# Minibinder edits against a DinB family protein from Sphingobacteriaceae

Target: MKSNPAKWSKKELLGHLIDSAANNHHRFVRARYEDVPTIFYDQNKWNELSHYNEMDPKQLIQFWVNYNKHLAFLMSFLSEDDLKRECKTANEQVYSLEFFCTDYVTHLEHHLHQLVDYD

Starting binder: MSLRVFRIVAKLPLVVAMLAALYKLLFPAGDDEEEEEEALKQFRKLYKKEKKEYRKAVAEYRKLIGDDGDDDEDEEEERLRRRYDDDDIN

Computed backbone of the complex, before any changes:
Amino acid sequence: MKSNPAKWSKKELLGHLIDSAANNHHRFVRARYEDVPTIFYDQNKWNELSHYNEMDPKQLIQFWVNYNKHLAFLMSFLSEDDLKRECKTANEQVYSLEFFCTDYVTHLEHHLHQLVDYD
Amino acid sequence: MSLRVFRIVAKLPLVVAMLAALYKLLFPAGDDEEEEEEALKQFRKLYKKEKKEYRKAVAEYRKLIGDDGDDDEDEEEERLRRRYDDDDIN
Repeated sequence: MKSNPAKWSKKELLGHLIDSAANNHHRFVRARYEDVPTIFYDQNKWNELSHYNEMDPKQLIQFWVNYNKHLAFLMSFLSEDDLKRECKTANEQVYSLEFFCTDYVTHLEHHLHQLVDYD
Repeated sequence: MSLRVFRIVAKLPLVVAMLAALYKLLFPAGDDEEEEEEALKQFRKLYKKEKKEYRKAVAEYRKLIGDDGDDDEDEEEERLRRRYDDDDIN
């Protein structure tokens, strides 16, 4: 049974965004040299075993901010050929790196809207 | 770099700035409603500023790459938007 992300604490929700960053970090690097690597993770296990509720909130936010700066840096080096490279997900679905870049931000914004009402 | 990827790369600074401003909203020092309303006002003001800069960067990039045709990218992005209750792509 999958946990509903709406049941996570604020720290756990931010931690989920860190875990999403880590998973996509693998995609942005490994797809460039592996042939259609299978890259996915168990988001509920990662959230449970990461103990985000016990972290200092300033440290949590600063880490998330810096990790996104790093991912943006990595994305800026993806060539047109790199963007066509693919990864396989948990449900045997295959998507391009271009898709994963788009999905990463869409997923992030989805959860930010859960935290704050903004346009 | 495709326009779609550029939009993503250009949007990340907006998101980073928003998260840095979120700290006061997520972990307030007290339960003062006036303080929370002011923090929300400041957050929305910052979002508006950063969104404007994002839109400017995208428009400039479109001109740089010569993309002056019908642009369905914003509609496509909205169509790709999903509910993530139990269907996240991991």

Every structure and binding outcome here was computed, and nothing was measured.

## F27->E

Binder F27, in helix 1, lay against target K11, P57 and I61. Introducing glutamate brought no real shift in predicted binding, and the parent (the best design so far) stayed. E27 only grazed target P57, so the ring seemed dispensable here.

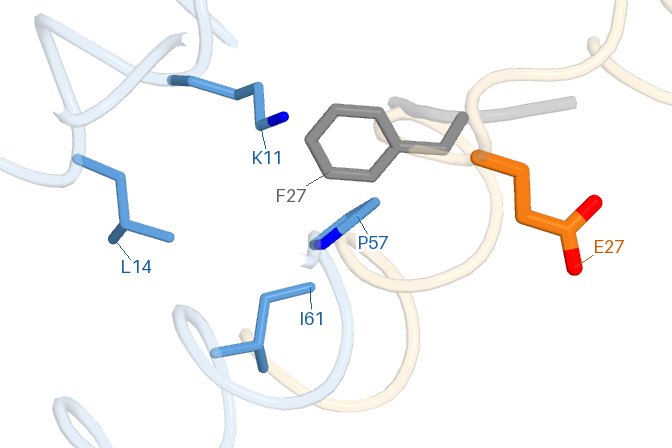
F27->E near target K11, L14, P57 and I61, with the old side chain gray, the new one orange and the target's residues blue. Throughout, dashed lines are the polar contacts of just the one model drawn; the description keeps to bonds found in a majority of the models.

## F43->L

Binder F43, in helix 2, rested on target V116 and Y118. With leucine there, the mutant was likely a poorer binder than the parent and was dropped. It could not be placed reliably, leaving its contacts unknown; perhaps leucine was too small to span both partners.

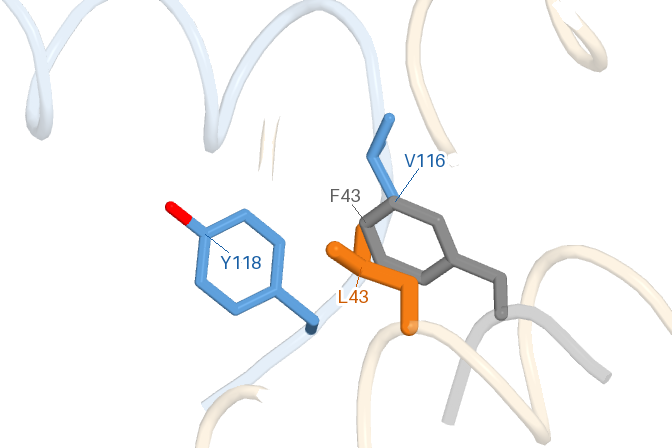
F43->L with target V116 and Y118.

## V16->T + L40->K + K41->E

Binder V16 touched target V65 and K69, L40 grazed target V116 and D117, and K41 had no lasting contact. By the model, these edits likely enhanced binding, and the mutant became the parent. T16 sat against target W64, V65 and N68, and K40 against V116, while E41 stayed free. Threonine's hydroxyl may have suited the polar N68, though no edit was isolated.

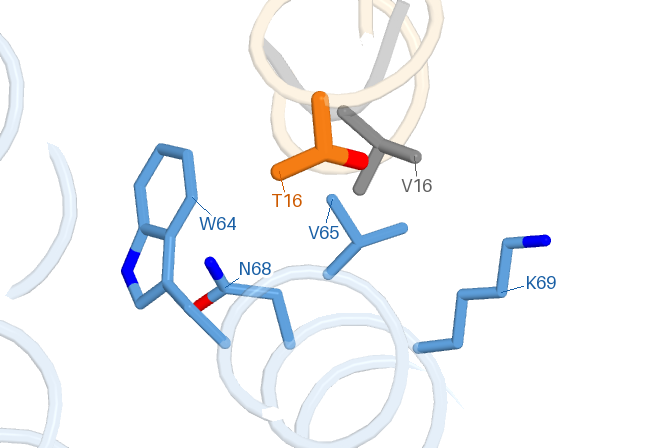
V16->T with target W64, V65, N68 and K69.

## L22->W + K51->Y + R82->L

Binder L22 contacted target W64, K51 hydrogen-bonded to the target's D119 backbone, and R82 was free. This mutant showed reduced predicted binding and was discarded. W22 reached target L14, L17 and L112, while Y51 and L82 held nothing. Binder L19 left target I61 for W64, so the bulky ring may have disturbed its neighbors; the lost hydrogen bond could also have mattered.

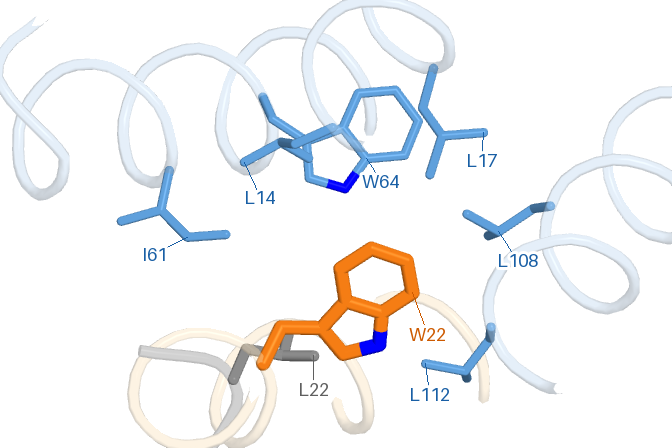
L22->W with target L14, L17, I61, W64, L108 and L112.

## Y23->F

Binder Y23 lay on target P57, K58 and I61. In predicted binding, the phenylalanine mutant outperformed the parent and replaced it. F23 settled among target K10, L13, L14, I61 and L115, and binder T16 gained a hydrogen bond to target N68. Without a hydroxyl to bury, the ring probably sat more comfortably in this largely nonpolar patch.

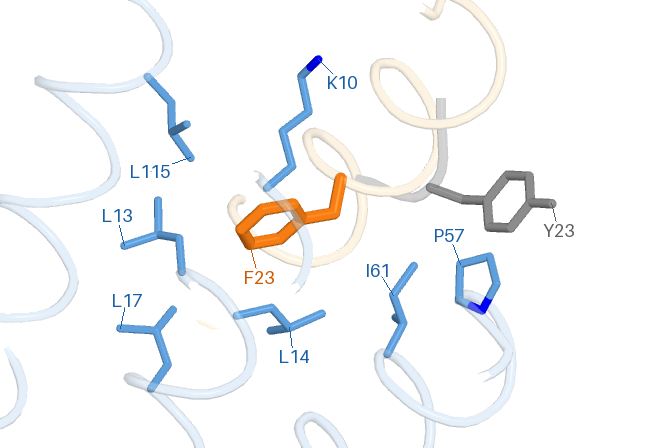
Y23->F with target K10, L13, L14, L17, P57, I61 and L115.

## F23->L + E36->Y

Binder F23 occupied that patch, and E36 formed a salt bridge with target K10. Introducing both edits brought a predicted decline in binding, so neither was kept. L23 retained only target L14 and I61, and Y36 merely brushed L115. Poorer filling, the missing salt bridge or both could have been responsible.

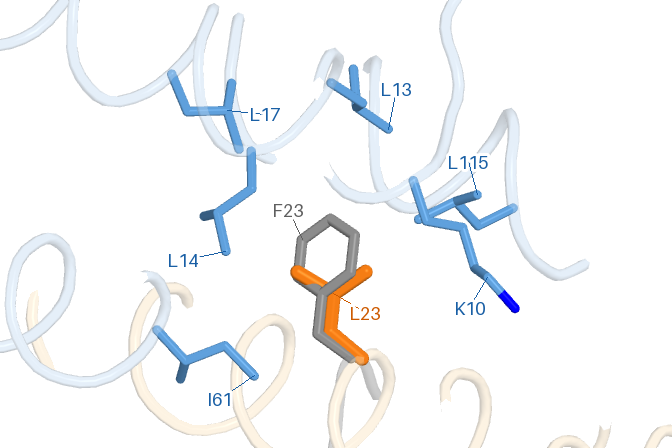
F23->L with target K10, L13, L14, L17, I61 and L115.

## K11->E + V15->S + L26->W

Binder K11 touched target V105 and paired with E109, binder V15 met target L108 and E109, and binder L26 leaned on target K10. The mutant was likely a far poorer binder than the parent and was dropped. The pose moved: E11 faced the like charge of target E109, S15 lost contact, and W26 lodged among target K10, L14, L17, W64, L112 and L115. Binder T16 lost its partners too. Repulsion, lost nonpolar contact and added bulk were all plausible causes.

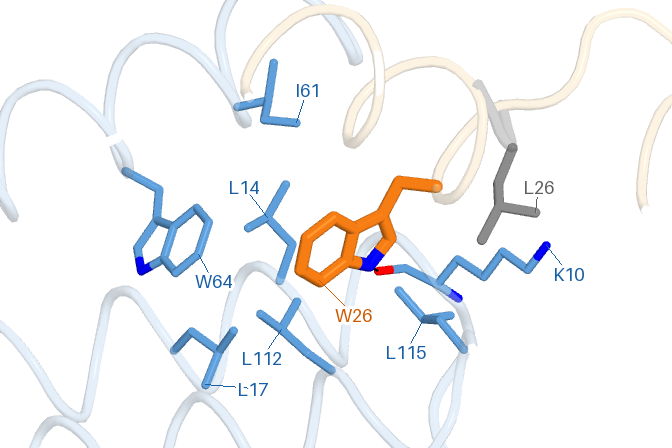
L26->W with target K10, L14, L17, I61, W64, L112 and L115.

## E35->K + D87->N

Neither binder E35, in helix 2, nor D87, in the tail, held the target steadily. According to the model, the pair likely enhanced binding, and both were carried forward. N87 made a backbone hydrogen bond with target Q43, while K35 remained free. Making a very acidic binder less negative may have helped, but the edits were not separated.

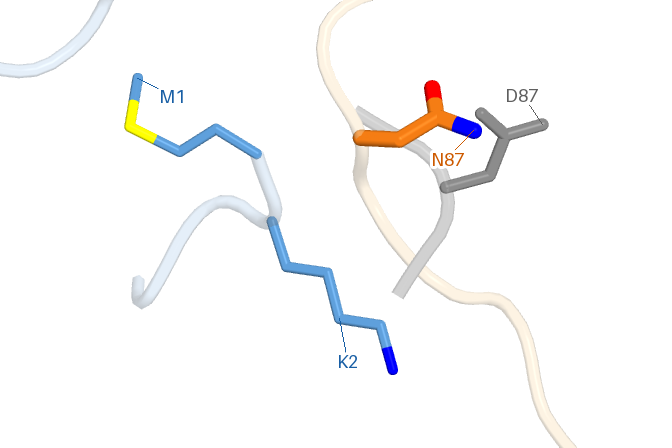
D87->N with target M1 and K2.

## P13->A + K24->L + A57->E + L80->D

Binder K24 touched target I61, L80 grazed target T106, and P13 and A57 were free. The mutant showed improved predicted binding and became the parent. L24 kept target I61, and the other new residues made no lasting contact. Binder M1 gained target S76, and R4 a salt bridge to target E80. Leucine may have suited I61 better, and removing proline may have steadied helix 1.

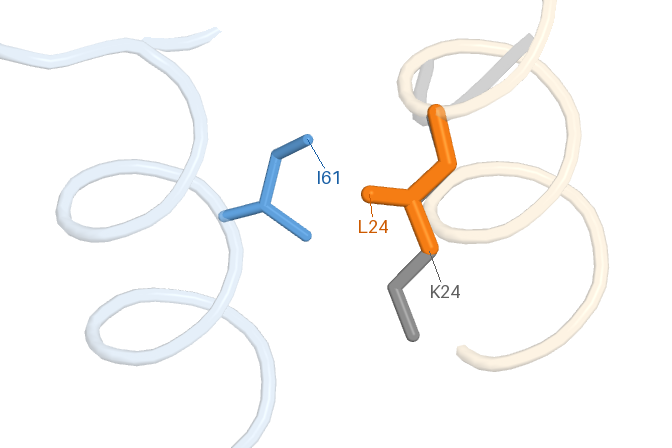
K24->L with target I61.

## L22->R + E78->F + R81->E + D88->R

Binder L22 rested on target L115 and V116, E78 was free, R81 brushed target T106 and H113, and D88 hydrogen-bonded to target N91. This set was predicted to underperform the parent, which stayed. R22 kept leucine's partners and bonded to the target's L115 backbone, F78 grazed target E109, and R88 bonded to target Y95. E81 bonded to target H113 but approached E109. That repulsion, or binder N90 losing its hydrogen bonds to target S20 and N24, may have outweighed the gains.

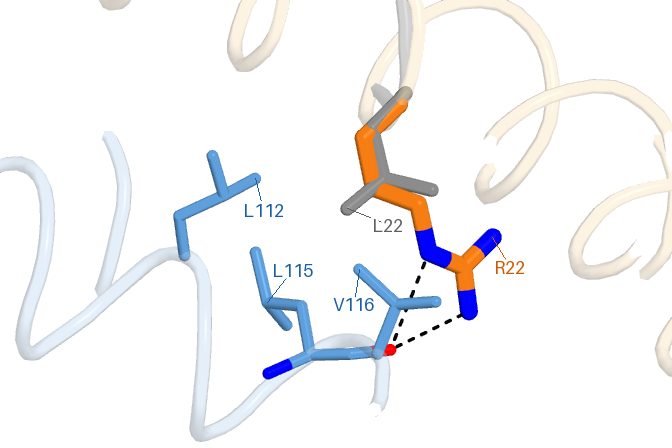
L22->R with target L112, L115 and V116.

## R4->E + D31->G + E33->P

Binder R4 formed salt bridges with target E80 and E98, while D31 and E33 were free. Introducing these edits left predicted binding about level, and the parent stayed. E4 sat near the like charge of target E98, and G31 and P33 held nothing. The salt bridges apparently contributed little, perhaps because water screened them.

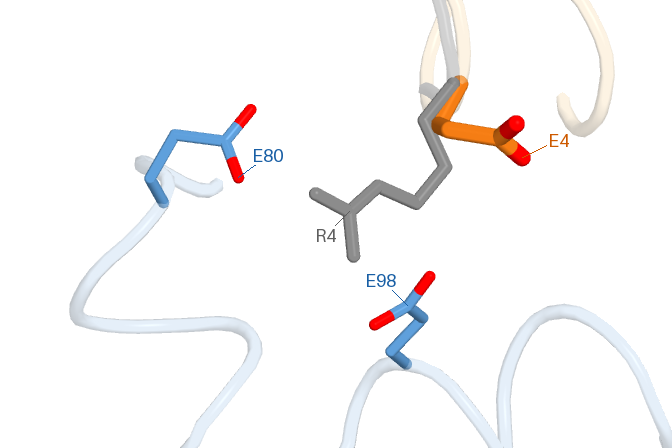
R4->E with target E80 and E98.

## V5->A + A20->P + F27->Y + R44->M

Binder V5 grazed the target around M75, and A20 grazed target I61, W64 and V65. Binder F27 covered target K10, K11, L14, P57 and I61, and R44 bonded to the target's D117 backbone. The mutant was likely a much poorer binder and was discarded. A5 lost contact, P20 pressed on alanine's partners, Y27 kept only target K11 and P57, and M44 touched target V116. Proline, lacking a backbone NH, may have distorted helix 1, as binder T16 and L19 also lost contacts, but the other edits could have contributed.

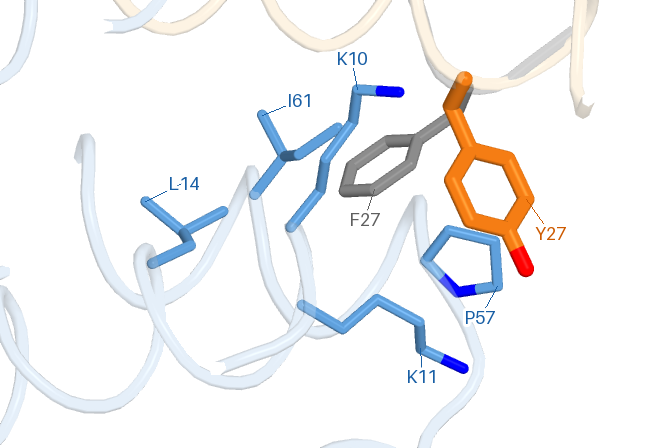
F27->Y with target K10, K11, L14, P57 and I61.

## R4->Y

Binder R4 again started out paired with target E80 and E98. By the model, tyrosine likely had little effect on binding, and it was not kept. Y4 lay on target L83 and E98 and hydrogen-bonded to T102 and the E98 backbone, seemingly an even trade.

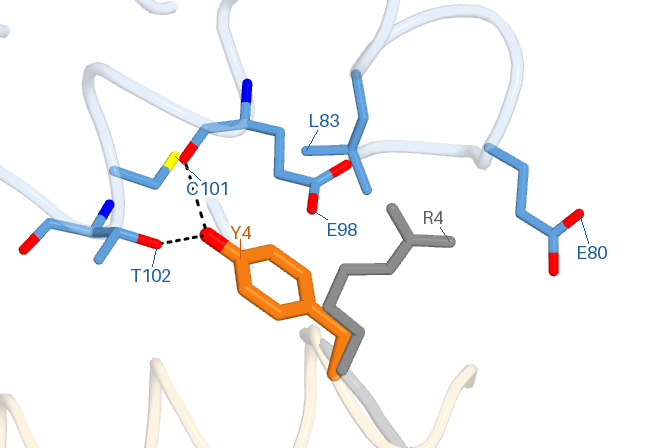
R4->Y with target E80, L83, E98, C101 and T102.

## R4->E

This time the arginine bridging target E80 and E98 was replaced by glutamate alone. The mutant showed essentially unchanged predicted binding, and the parent stayed. E4 touched target E98 despite their like charges, further suggesting that charge mattered little here.

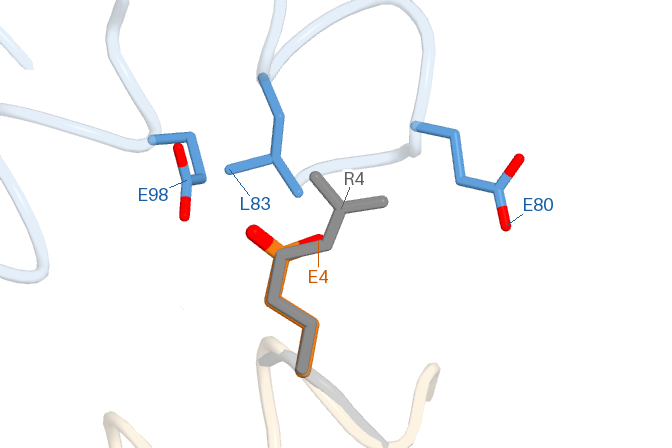
R4->E with target E80, L83 and E98.

## D31->G + D70->E + D88->P

Binder D88 hydrogen-bonded to target N91, while D31 and D70 were free. This set roughly matched the parent in predicted binding and was not adopted. None of the new residues held the target. Binder N90 gave up bonds to target S20, N24 and Y41 and found N23, suggesting that the tail had several comparable arrangements.

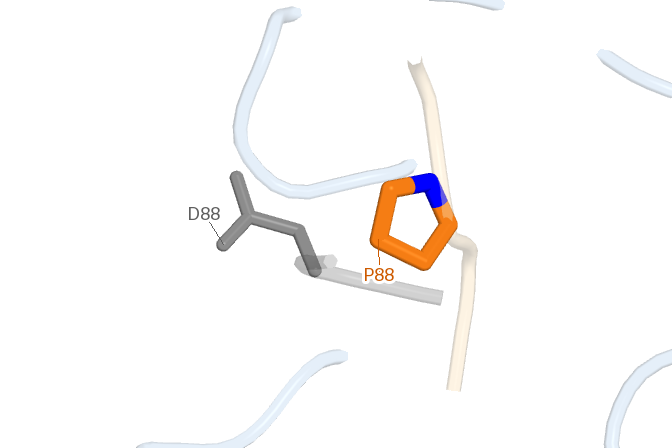
D88->P, with the old binder laid onto the new pose and no target residue close enough to draw.

## K11->H + F23->Y + F27->M + R81->Y

Binder K11 met target V105 and E109, F23 and F27 shared the target surface around L14 and I61, and R81 brushed target T106 and H113. Introducing all four edits produced no clear shift in predicted binding, and the parent stayed. H11 kept target V105 and hydrogen-bonded to E109, M27 touched target P57 and K58, and Y81 lay on target E109 and H113. Unlike the original tyrosine, Y23 occupied phenylalanine's site and bonded to the target's K10 backbone, which may have offset burying its hydroxyl.

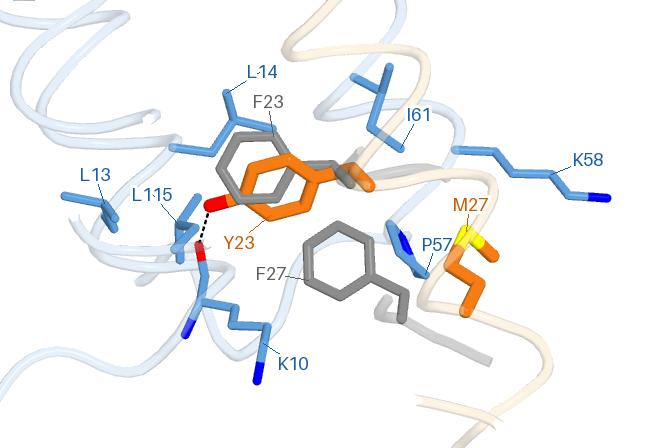
F23->Y + F27->M with target K10, L13, L14, P57, K58, I61 and L115.

## The resulting design and what the target wants

The best design carried P13->A + V16->T + Y23->F + K24->L + E35->K + L40->K + K41->E + A57->E + L80->D + D87->N. It was predicted to bind far better than the start, with a confidently modelled interface.

Final binder: MSLRVFRIVAKLALVTAMLAALFLLLFPAGDDEEKEEEAKEQFRKLYKKEKKEYRKEVAEYRKLIGDDGDDDEDEEEERDRRRYDDNDIN

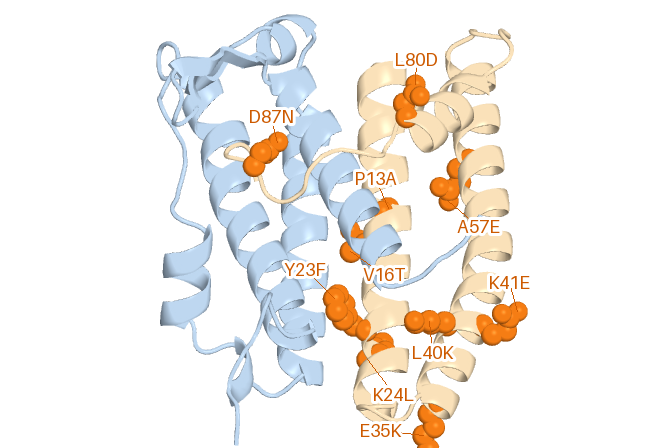
The whole final complex, target pale blue and binder pale orange, with side chains that differ from the start as orange spheres.

The predictions favored an unbroken helix 1 with a mostly nonpolar face: binder L12 on target A72, M75, Y104 and V105, binder V15 and L19 around target L108, and binder L22 on target L115 and V116. Threonine fitted position 16, beside target N68, and lysine or histidine fitted position 11, facing target E109.

The clearest preferences were for aromatic rings: binder F23 against target L14, I61 and L115, and binder F43 against target V116 and Y118. Positions 4 and 27 tolerated varied side chains, and the tail's hydrogen bonds appeared exchangeable.

The predictions argued against leucine at binder position 43. More tentatively, since these edits came in groups, they disfavored proline at 20, serine at 15, leucine at 23, tryptophan or arginine at 22, tryptophan at 26, and acidic side chains near target E109.